# Mutating a minibinder against anti-bacteriophage protein A (HamA)

Target, an anti-bacteriophage protein A/HamA C-terminal domain-containing protein, or possibly one domain of it: MFSEDWSKHIKIDRKLILDQLNQHFLEWDDKLTLRFFTIKPSGTQIIFNGLNSVLHTSLPHYIYGEDDIKRNGEMWAGLNANGKFGLKNPKTDGKYGELLLFVLVESILGCKMVAHKIKSLTNIRDQIKGGDGIFIGDYQFKSEKYPAYLIGESKVTTTLTKALKEALISIERFHSAYFVNDFLDDELIVAKEFLSVTNTNLDELYDRLTPSSKIFKHQSLVHPILLMYSTSNFEKLQKDSASMEILENAISESINGKEKEYLNKINKELDNYSEIKKVYLDFFILPCKSVDEFRDLMYKKIHGVPYLYNVKENKVN

Starting minibinder, 64 residues: DEEPLTRQNRATIAGVSFFLPYQIRRGVNLSDYAGEILAFIDSQPNSGARRILRELFALFRRRQ

Predicted complex (target, then binder):
């Protein structure tokens, strides 16, 4: 019995990300959902300031469980969250994409993050600080809603093709390992630390993530997938546009009519897999001018200084 | 007379510099949280970070 509305446990401001993105299309094919976004221009420039401010605002809820925030206060979470993000090299750190996916899933799909995906069994507490999310809720596909558990996957890399291939390989590995290991027992430990126990149906949470339970078997499995990548496609439009409106129209026109092209690309890659085709895949496609710039600017926002690579690299000023 | 800032100290300062104005825009009266904020600042081991954070907190309170 699915009695809890998990969207009511979402504590981030779900409207903020919608103010930073233009959605160009939403397409369905079989069990696929394809959502195509671009970053809203600031004047005649496509920059990361607005998007990265939304991520910064949401960071405490990505870092801390809701029970910790309720117990210690929102002021405590906000004052401490930056220090918990870590100082890892932005080029090799997946947490930027994972944070963006967290915001997209909670804001757009209305499904609550309850755990992080565990990448190692040796230190569970380090894994709570990062990793793609595990969510639960009512997933909407076309006009229907399904009780669902959702396993996030994010790729922030140089091309769409690379992002897509890497994401599907990672999802295939999850499906291969999922029923062999006690994966969800570790995730239940993490989820307990993330939720308020006084206002949450923990029995439902455990049953929704326990493969042998009746409730688990009545859920849909969904993979929300962020594919963020670098493209030069918008640079000419940016240079040629005299106003924000002209730029937005030019971007929209450059994307119009390409829905089938993207669906065909995804379907061609999915033909290499059998089990992934049986579950819902919800793609968030986000081209930008540079994924390196996205991560470097977010690092600077979180840490107050740019990341210093080799002495040969120019400073961001 | 002050310790140099570490990268961790800079992250803390950046976080507070974003977070407190964000709370003011949400209508939070920072004076209602002054004890908690000052305790957080005083818990920072780096003396330069404590000074900067005290100055930022005073600035944000004055602007509110």
């Amino acid at each position: 019995m699915f009695s809890e509305d998990w969207s009511k446990h979402i504590k981030i401001d779900r409207k903020l990300i919608l103010d930073q993105l233009n959605q160009h299309f939403l397409e369905w094919d079989d069990k696929l959902t394809l959502r195509f976004f671009t970053i809203k221009p600031s004047g005649t420039q496509i920059i990361f300031n607005g998007l990265n401010s939304v991520l910064h605002t949401s960071l405490p809820h990505y870092i801390y469980g809701e029970d910790d925030i309720k117990r210690n206060g929102e002021m405590w979470a906000g004052l401490n969250a930056n220090g918990k993000f870590g100082l890892k090299n932005p080029k090799t750190d997946g947490k930027y994409g994972e944070l963006l996916l967290f915001v997209l899933v909670e804001s757009i799909l209305g499904c609550k993050m309850v755990a992080h995906k565990i990448k190692s069994l040796t230190n569970i507490r380090d894994q709570i600080k990062g990793g793609d999310g595990i969510f639960i809720g009512d997933y909407q596909f076309k006009s229907e809603k399904y009780p669902a558990y959702l396993i996030g996957e994010s790729k922030v890399t140089t091309t769409l093709t690379k992002a897509l291939k890497e994401a599907l390989i990672s999802i295939e590995r999850f499906h291969s390992a999922y029923f062999v290991n006690d994966f969800l027992d570790d995730e239940l430990i993490v989820a307990k630390e993330f939720l308020s126990v006084t206002n949450t149906n923990l029995d439902e949470l455990y049953d929704r993530l326990t493969p042998s339970s009746k409730i688990f078997k009545h859920q849909s499995l969904v993979h929300p997938i962020l594919l963020m990548y670098s493209t030069s496609n918008f640079e000419k439009l940016q240079k040629d546009s005299a106003s924000m409106e002209i730029l937005e129209n030019a971007i929209s026109e450059s994307i119009n009519g390409k829905e089938k092209e993207y669906l065909n690309k995804i379907n061609k890659e999915l033909d290499n897999y059998s089990e992934i085709k049986k579950v819902y895949l919800d793609f968030f496609i986000l081209p930008c001018k540079s994924v390196d710039e996205f991560r470097d600017l977010m690092y600077k926002k979180i840490h107050g200084v740019p990341y210093l690579y080799n002495v040969k690299e120019n400073k961001v000023n | 007379d002050e310790e140099p800032l570490t990268r961790q100290n800079r992250a803390t300062i950046a976080g507070v510099s974003f977070f407190l104005p964000y709370q003011i825009r949400r209508g939070v009266n920072l004076s209602d949280y002054a004890g908690e904020i000052l305790a957080f600042i005083d818990s920072q081991p780096n003396s330069g970070a404590r000074r900067i954070l005290r100055e930022l907190f005073a600035l944000f309170r004055r602007r509110q």

The binder meets the site with two helices. Helix 1 reaches target H56 and T57, the stretch from E74 to L87, and H303 and V305 near the C-terminus. Helix 2 rests against target M75, W76, L79 and N80.

All structures and binding changes here come from a model's prediction of each interface, not from measurement. Each candidate is compared with its parent, the best design so far, and its mutations carry forward only if it comes out ahead.

## A14Y

Problem: What happens when a small alanine in helix 1 becomes tyrosine?

Solution: A14Y is predicted to bind more weakly. A14 only grazes target N82 and K301 through G304, and the candidate cannot be placed with confidence. The space there may be too narrow for a ring.

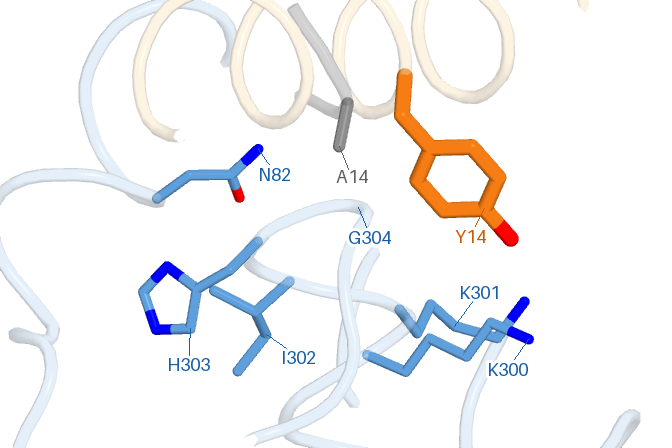
A14Y beside target N82 and K300 through G304, with the old side chain gray, the new one orange and target residues blue. In every panel, a dashed line is a polar contact in that particular model; only those that persist from model to model count as bonds in the text.

## F19L

Problem: Can leucine stand in for phenylalanine in helix 1?

Solution: F19L is a much poorer predicted binder. F19 lies against target M75, G78 and L79, while leucine's position is uncertain. Glycine leaves a flat spot on a helix, which a broad ring probably covers better than a branched chain.

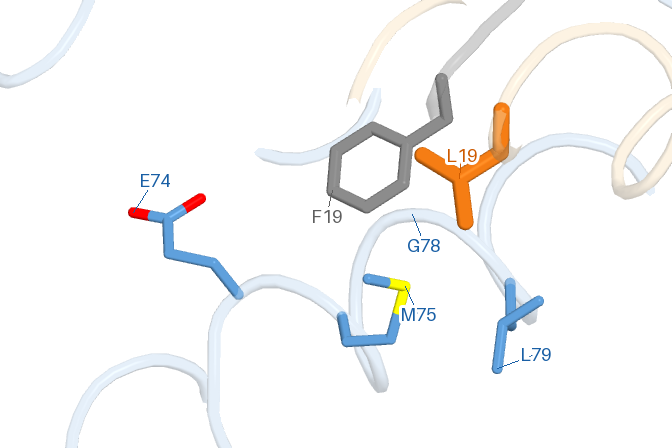
F19L with target E74, M75, G78 and L79.

## F40N

Problem: How does asparagine compare with phenylalanine in helix 2?

Solution: F40N comes out behind in the prediction. The parent's ring rests on target L79 and N80. No reliable arrangement emerges for the candidate, but a short polar amide would likely cover that leucine poorly.

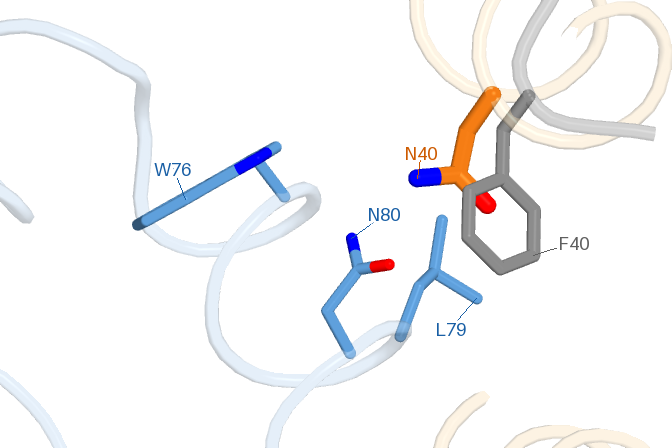
F40N near target W76, L79 and N80.

## G15D+L20V

Problem: What follows from adding an acid and shortening a leucine, both in helix 1?

Solution: G15D+L20V is predicted to bind far worse. G15 brushes target H56 and N82, and L20 leans on target M75. Aspartate may crowd the interface, or valine may fall short of the methionine. With two mutations and no dependable pose, the cause stays open.

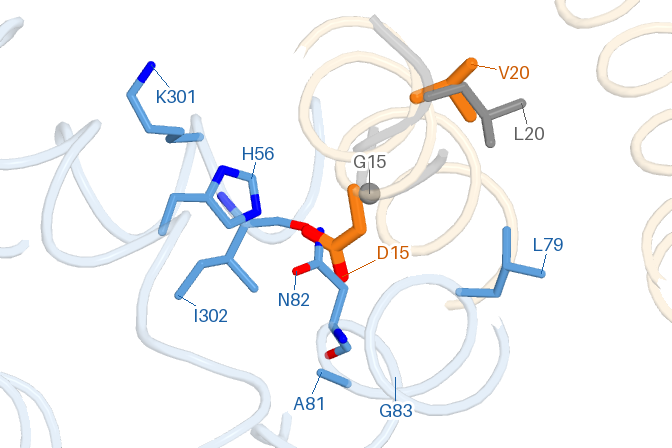
G15D+L20V laid onto the parent's pose, with target H56, L79, N82 and I302.

## Q8E

Problem: Does it matter if a helix 1 glutamine becomes the similarly shaped, negatively charged glutamate?

Solution: Q8E is predicted to bind more tightly and becomes the parent. Q8 sits against target G83 and hydrogen-bonds to its backbone, whereas E8 merely skims target L87. Glutamate lacks the amide's hydrogen-bond donor, and these reduced contacts do not explain the gain.

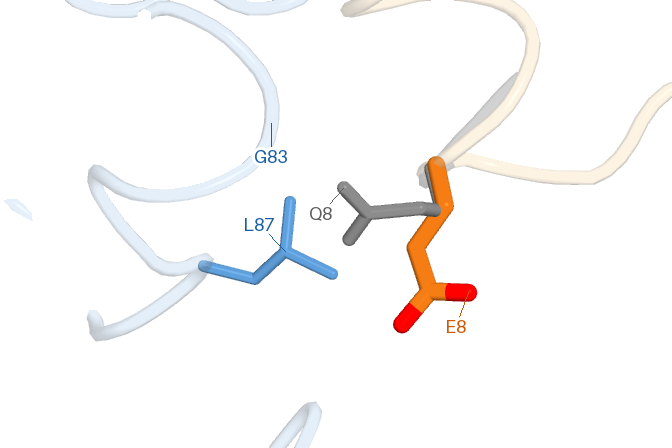
Q8E with target G83 and L87.

## Y33M

Problem: What does a flexible methionine do in place of a helix 2 tyrosine?

Solution: The prediction puts Y33M behind its parent. Both side chains touch target M75, but binder R10 loses its contact with target V305, and binder F18 its contact with target K301. The stiffer ring may help position the binder as a whole.

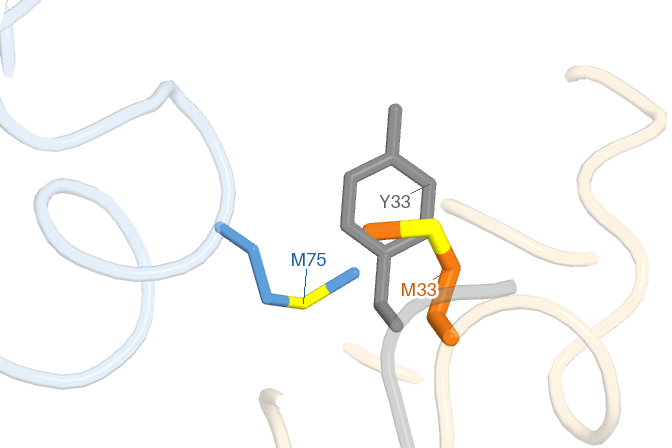
Y33M beside target M75.

## R10Y

Problem: How does the binder respond when a helix 1 arginine becomes tyrosine?

Solution: R10Y is a far better predicted binder, so the parent now carries Q8E+R10Y. Tyrosine lies against target V305, as arginine does, and binder R7 now reaches that valine too. An uncharged ring plausibly makes a better partner for a nonpolar side chain than a flexible, charged one does.

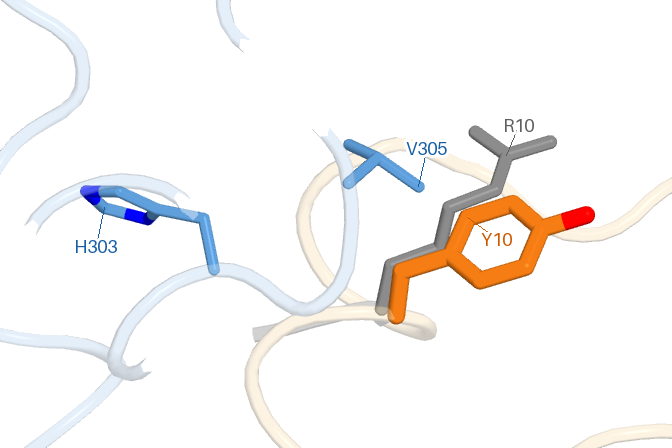
R10Y with target H303 and V305.

## A11L+G15A

Problem: What is the effect of enlarging two small residues a turn apart in helix 1?

Solution: A11L+G15A is predicted to bind much more weakly. A11 nestles against target H303, and its backbone hydrogen-bonds to target N82 and to the H303 backbone. G15 lightly touches target N82. The candidate has no trustworthy placement. Added bulk may prevent this close approach, though neither mutation is tested alone.

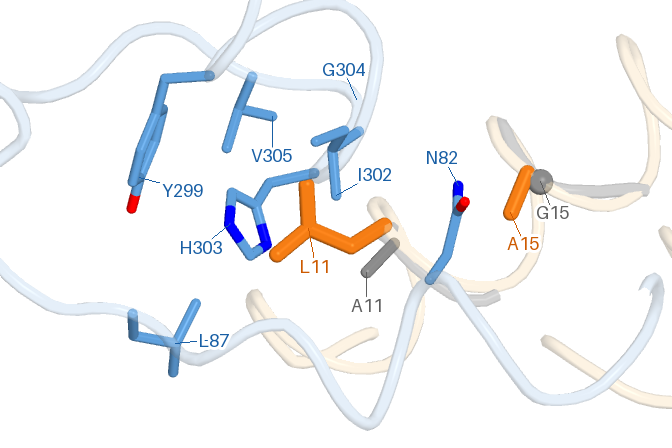
A11L+G15A overlaid on the parent's pose, with target N82, L87, Y299 and H303.

## R7H+L30F

Problem: How do a histidine in helix 1 and a phenylalanine in helix 2 fare together?

Solution: R7H+L30F comes out far behind in the prediction. R7 hydrogen-bonds to target Y299 and touches target V305, while L30 just reaches target M75. The new contacts are unresolved. Histidine may be too short to keep the bond, or phenylalanine too bulky for its place.

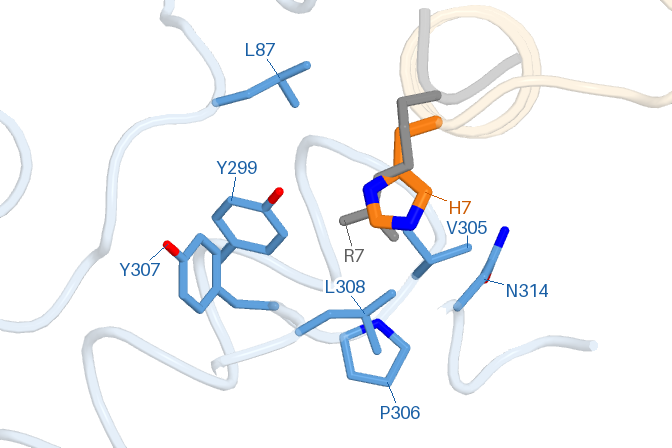
R7H among target L87, Y299, V305, P306 and Y307.

## V16S+F40Y

Problem: What if each helix gains a hydroxyl group, through serine at 16 and tyrosine at 40?

Solution: V16S+F40Y makes a much poorer predicted binder. In the parent, V16 grazes target L79, and F40 covers target L79 and N80. Although the candidate's pose is doubtful, extra polarity around that leucine is a possible cause, and either mutation could be responsible.

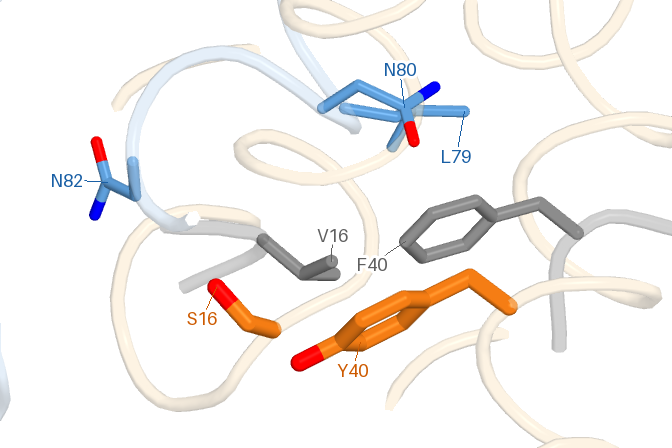
V16S+F40Y placed on the parent's pose, with target L79, N80 and N82.

## Y22F

Problem: What changes when a helix 1 tyrosine becomes phenylalanine, the same ring without its hydroxyl?

Solution: Y22F is predicted to bind far worse. Y22 rests on target T57, and the candidate finds no convincing position. The hydroxyl appears to matter, yet it makes no modelled hydrogen bond to the target, so the contacts leave the loss unexplained.

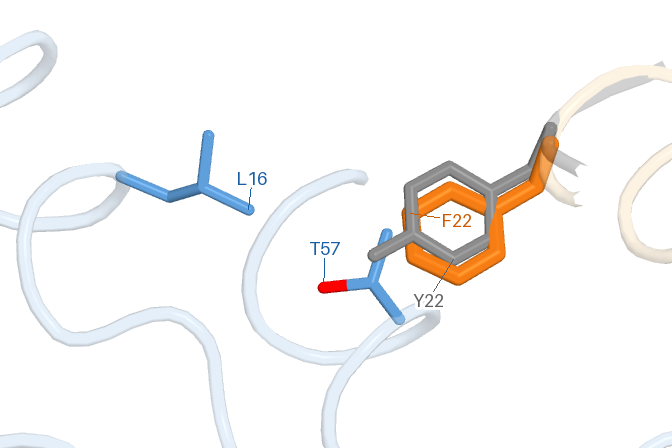
Y22F superimposed on the parent's pose, with target L16 and T57.

## F19Q

Problem: Does polar glutamine suit position 19 of helix 1?

Solution: F19Q is predicted to bind much more weakly. F19 touches target M75 and G78 in this parent, while Q19 touches G78 and L79. Binder V16 and Q23 gain packing against target L79 and M75 respectively, but binder R7 loses target V305 and binder F18 loses target K301. The interface seems to shift without making up for the missing ring.

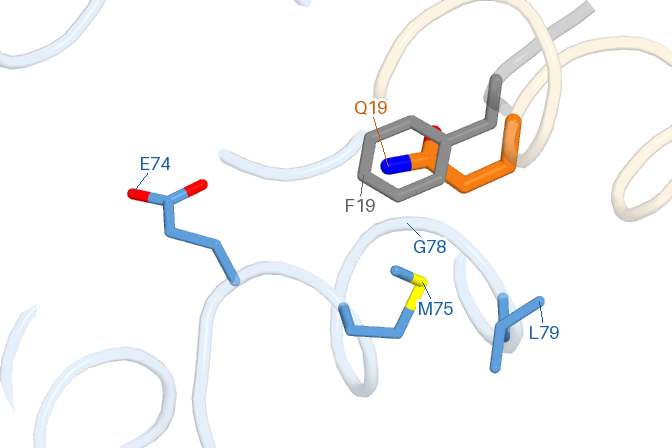
F19Q beside target E74, M75, G78 and L79.

## F19A

Problem: What about alanine, small and helix-friendly, at the same position?

Solution: The prediction places F19A far behind. A methyl group is unlikely to span target M75 and G78 as the ring does, and the candidate's docking is uncertain. Together with leucine and glutamine, this suggests that the patch needs a large, flat, nonpolar partner.

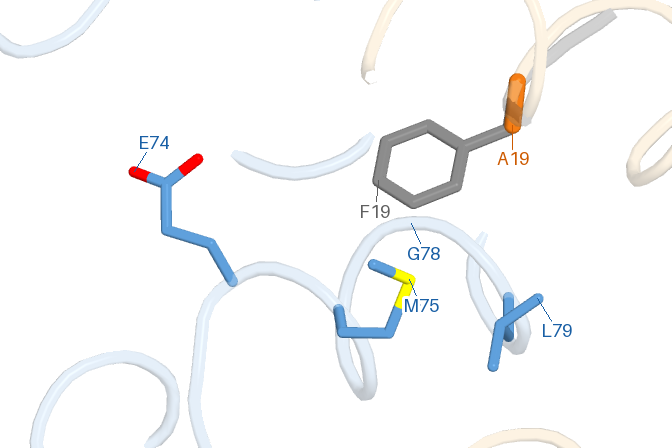
F19A laid onto the parent's pose, with target E74, M75, G78 and L79.

## Y10K

Problem: How does lysine compare with tyrosine at position 10 of helix 1?

Solution: Y10K is a far poorer predicted binder. It removes the ring that lies on target V305, and lysine cannot be reliably located. Both positively charged residues tried here trail tyrosine, which supports the idea that this loop prefers an uncharged ring.

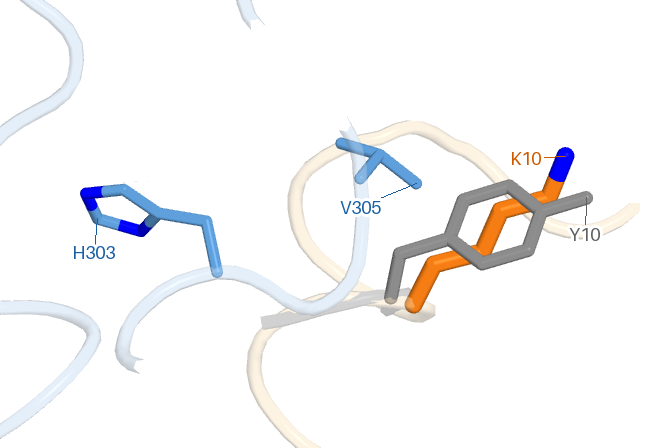
Y10K near target H303 and V305.

## D1M+N9D

Problem: What comes of replacing an acid in the N-terminal loop with methionine and adding an acid to helix 1?

Solution: D1M+N9D is predicted to bind better, and both mutations join the parent. Neither position holds a lasting contact with the target before or after, and binder R7 loses its packing against target V305, so contacts do not account for the gain. Aspartate near the start of a helix can stabilize it, but neither mutation can be credited separately.

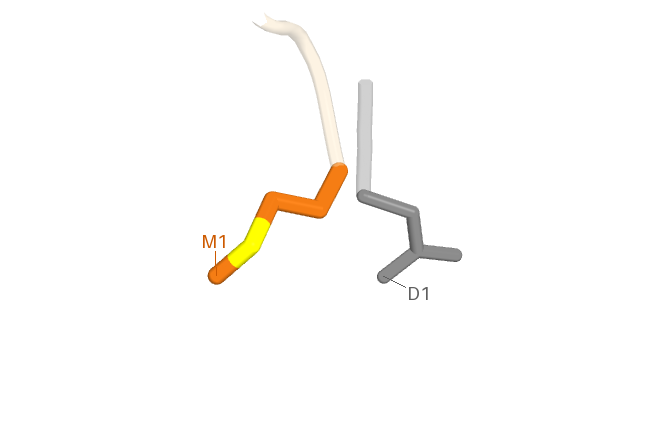
D1M, with no target residue close enough to be drawn.

## L30A

Problem: What happens when a helix 2 leucine is trimmed to alanine?

Solution: L30A is predicted to bind much worse. L30 makes only glancing contact with target M75, and A30 has no steady partner on the target. So small a difference hardly explains the drop. Leucine may instead support the packing of the binder's own helices.

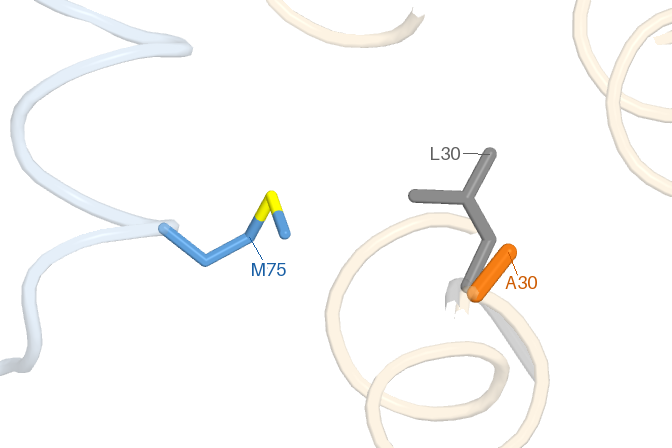
L30A with target M75.

## The resulting design: D1M+Q8E+N9D+R10Y

The best design overall, predicted to bind far better than the start: MEEPLTREDYATIAGVSFFLPYQIRRGVNLSDYAGEILAFIDSQPNSGARRILRELFALFRRRQ

Its interface is modelled with confidence. Binder R7 lies against target L87 and V311 and hydrogen-bonds to target Y299 and the backbone of P306, Y307 and Y309. Binder Y10 meets target V305, Y309 and V311 and hydrogen-bonds to target N314. Farther along helix 1, F18 covers target S53, H56, T57 and K301.

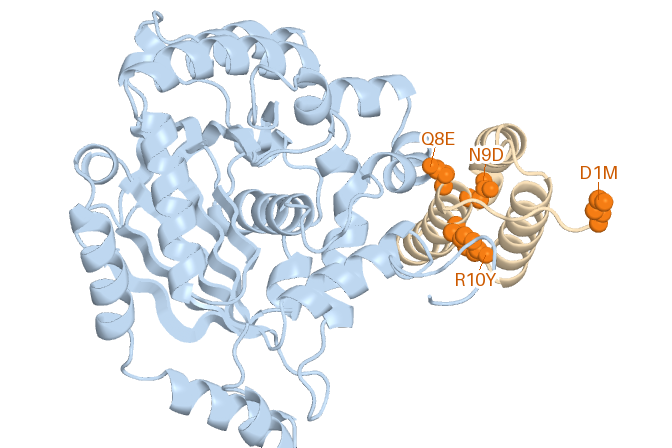
The whole final complex, with the target pale blue, the binder pale orange and side chains that differ from the start as orange spheres.

## What this target wants

At the target's C-terminal loop, the predictions favor tyrosine at binder position 10, the clearest gain from a single mutation, alongside a long hydrogen-bonding arginine at 7. Small A11 and G15 appear to let helix 1 approach target H303 and N82, although the mutations at 7, 11 and 15 are tested only in pairs.

On the target's helices, the predictions favor rings: binder F19 over target M75 and G78, binder Y22 with its hydroxyl at target T57, binder Y33 at target M75, and binder F40 at target L79 and N80. Binder F18, E36 and I37 also form part of the interface but remain untested. At its edge and beyond, the predictions prefer glutamate at 8, leucine at 30 and the M1 and D9 pair.

The mutations to avoid, by the same predictions, are those that replace these rings with smaller or more flexible side chains, return a positive charge to position 10, remove the hydroxyl at 22 or trim L30. Added bulk at 11 or 15 and added polarity beside target L79 also look unfavorable.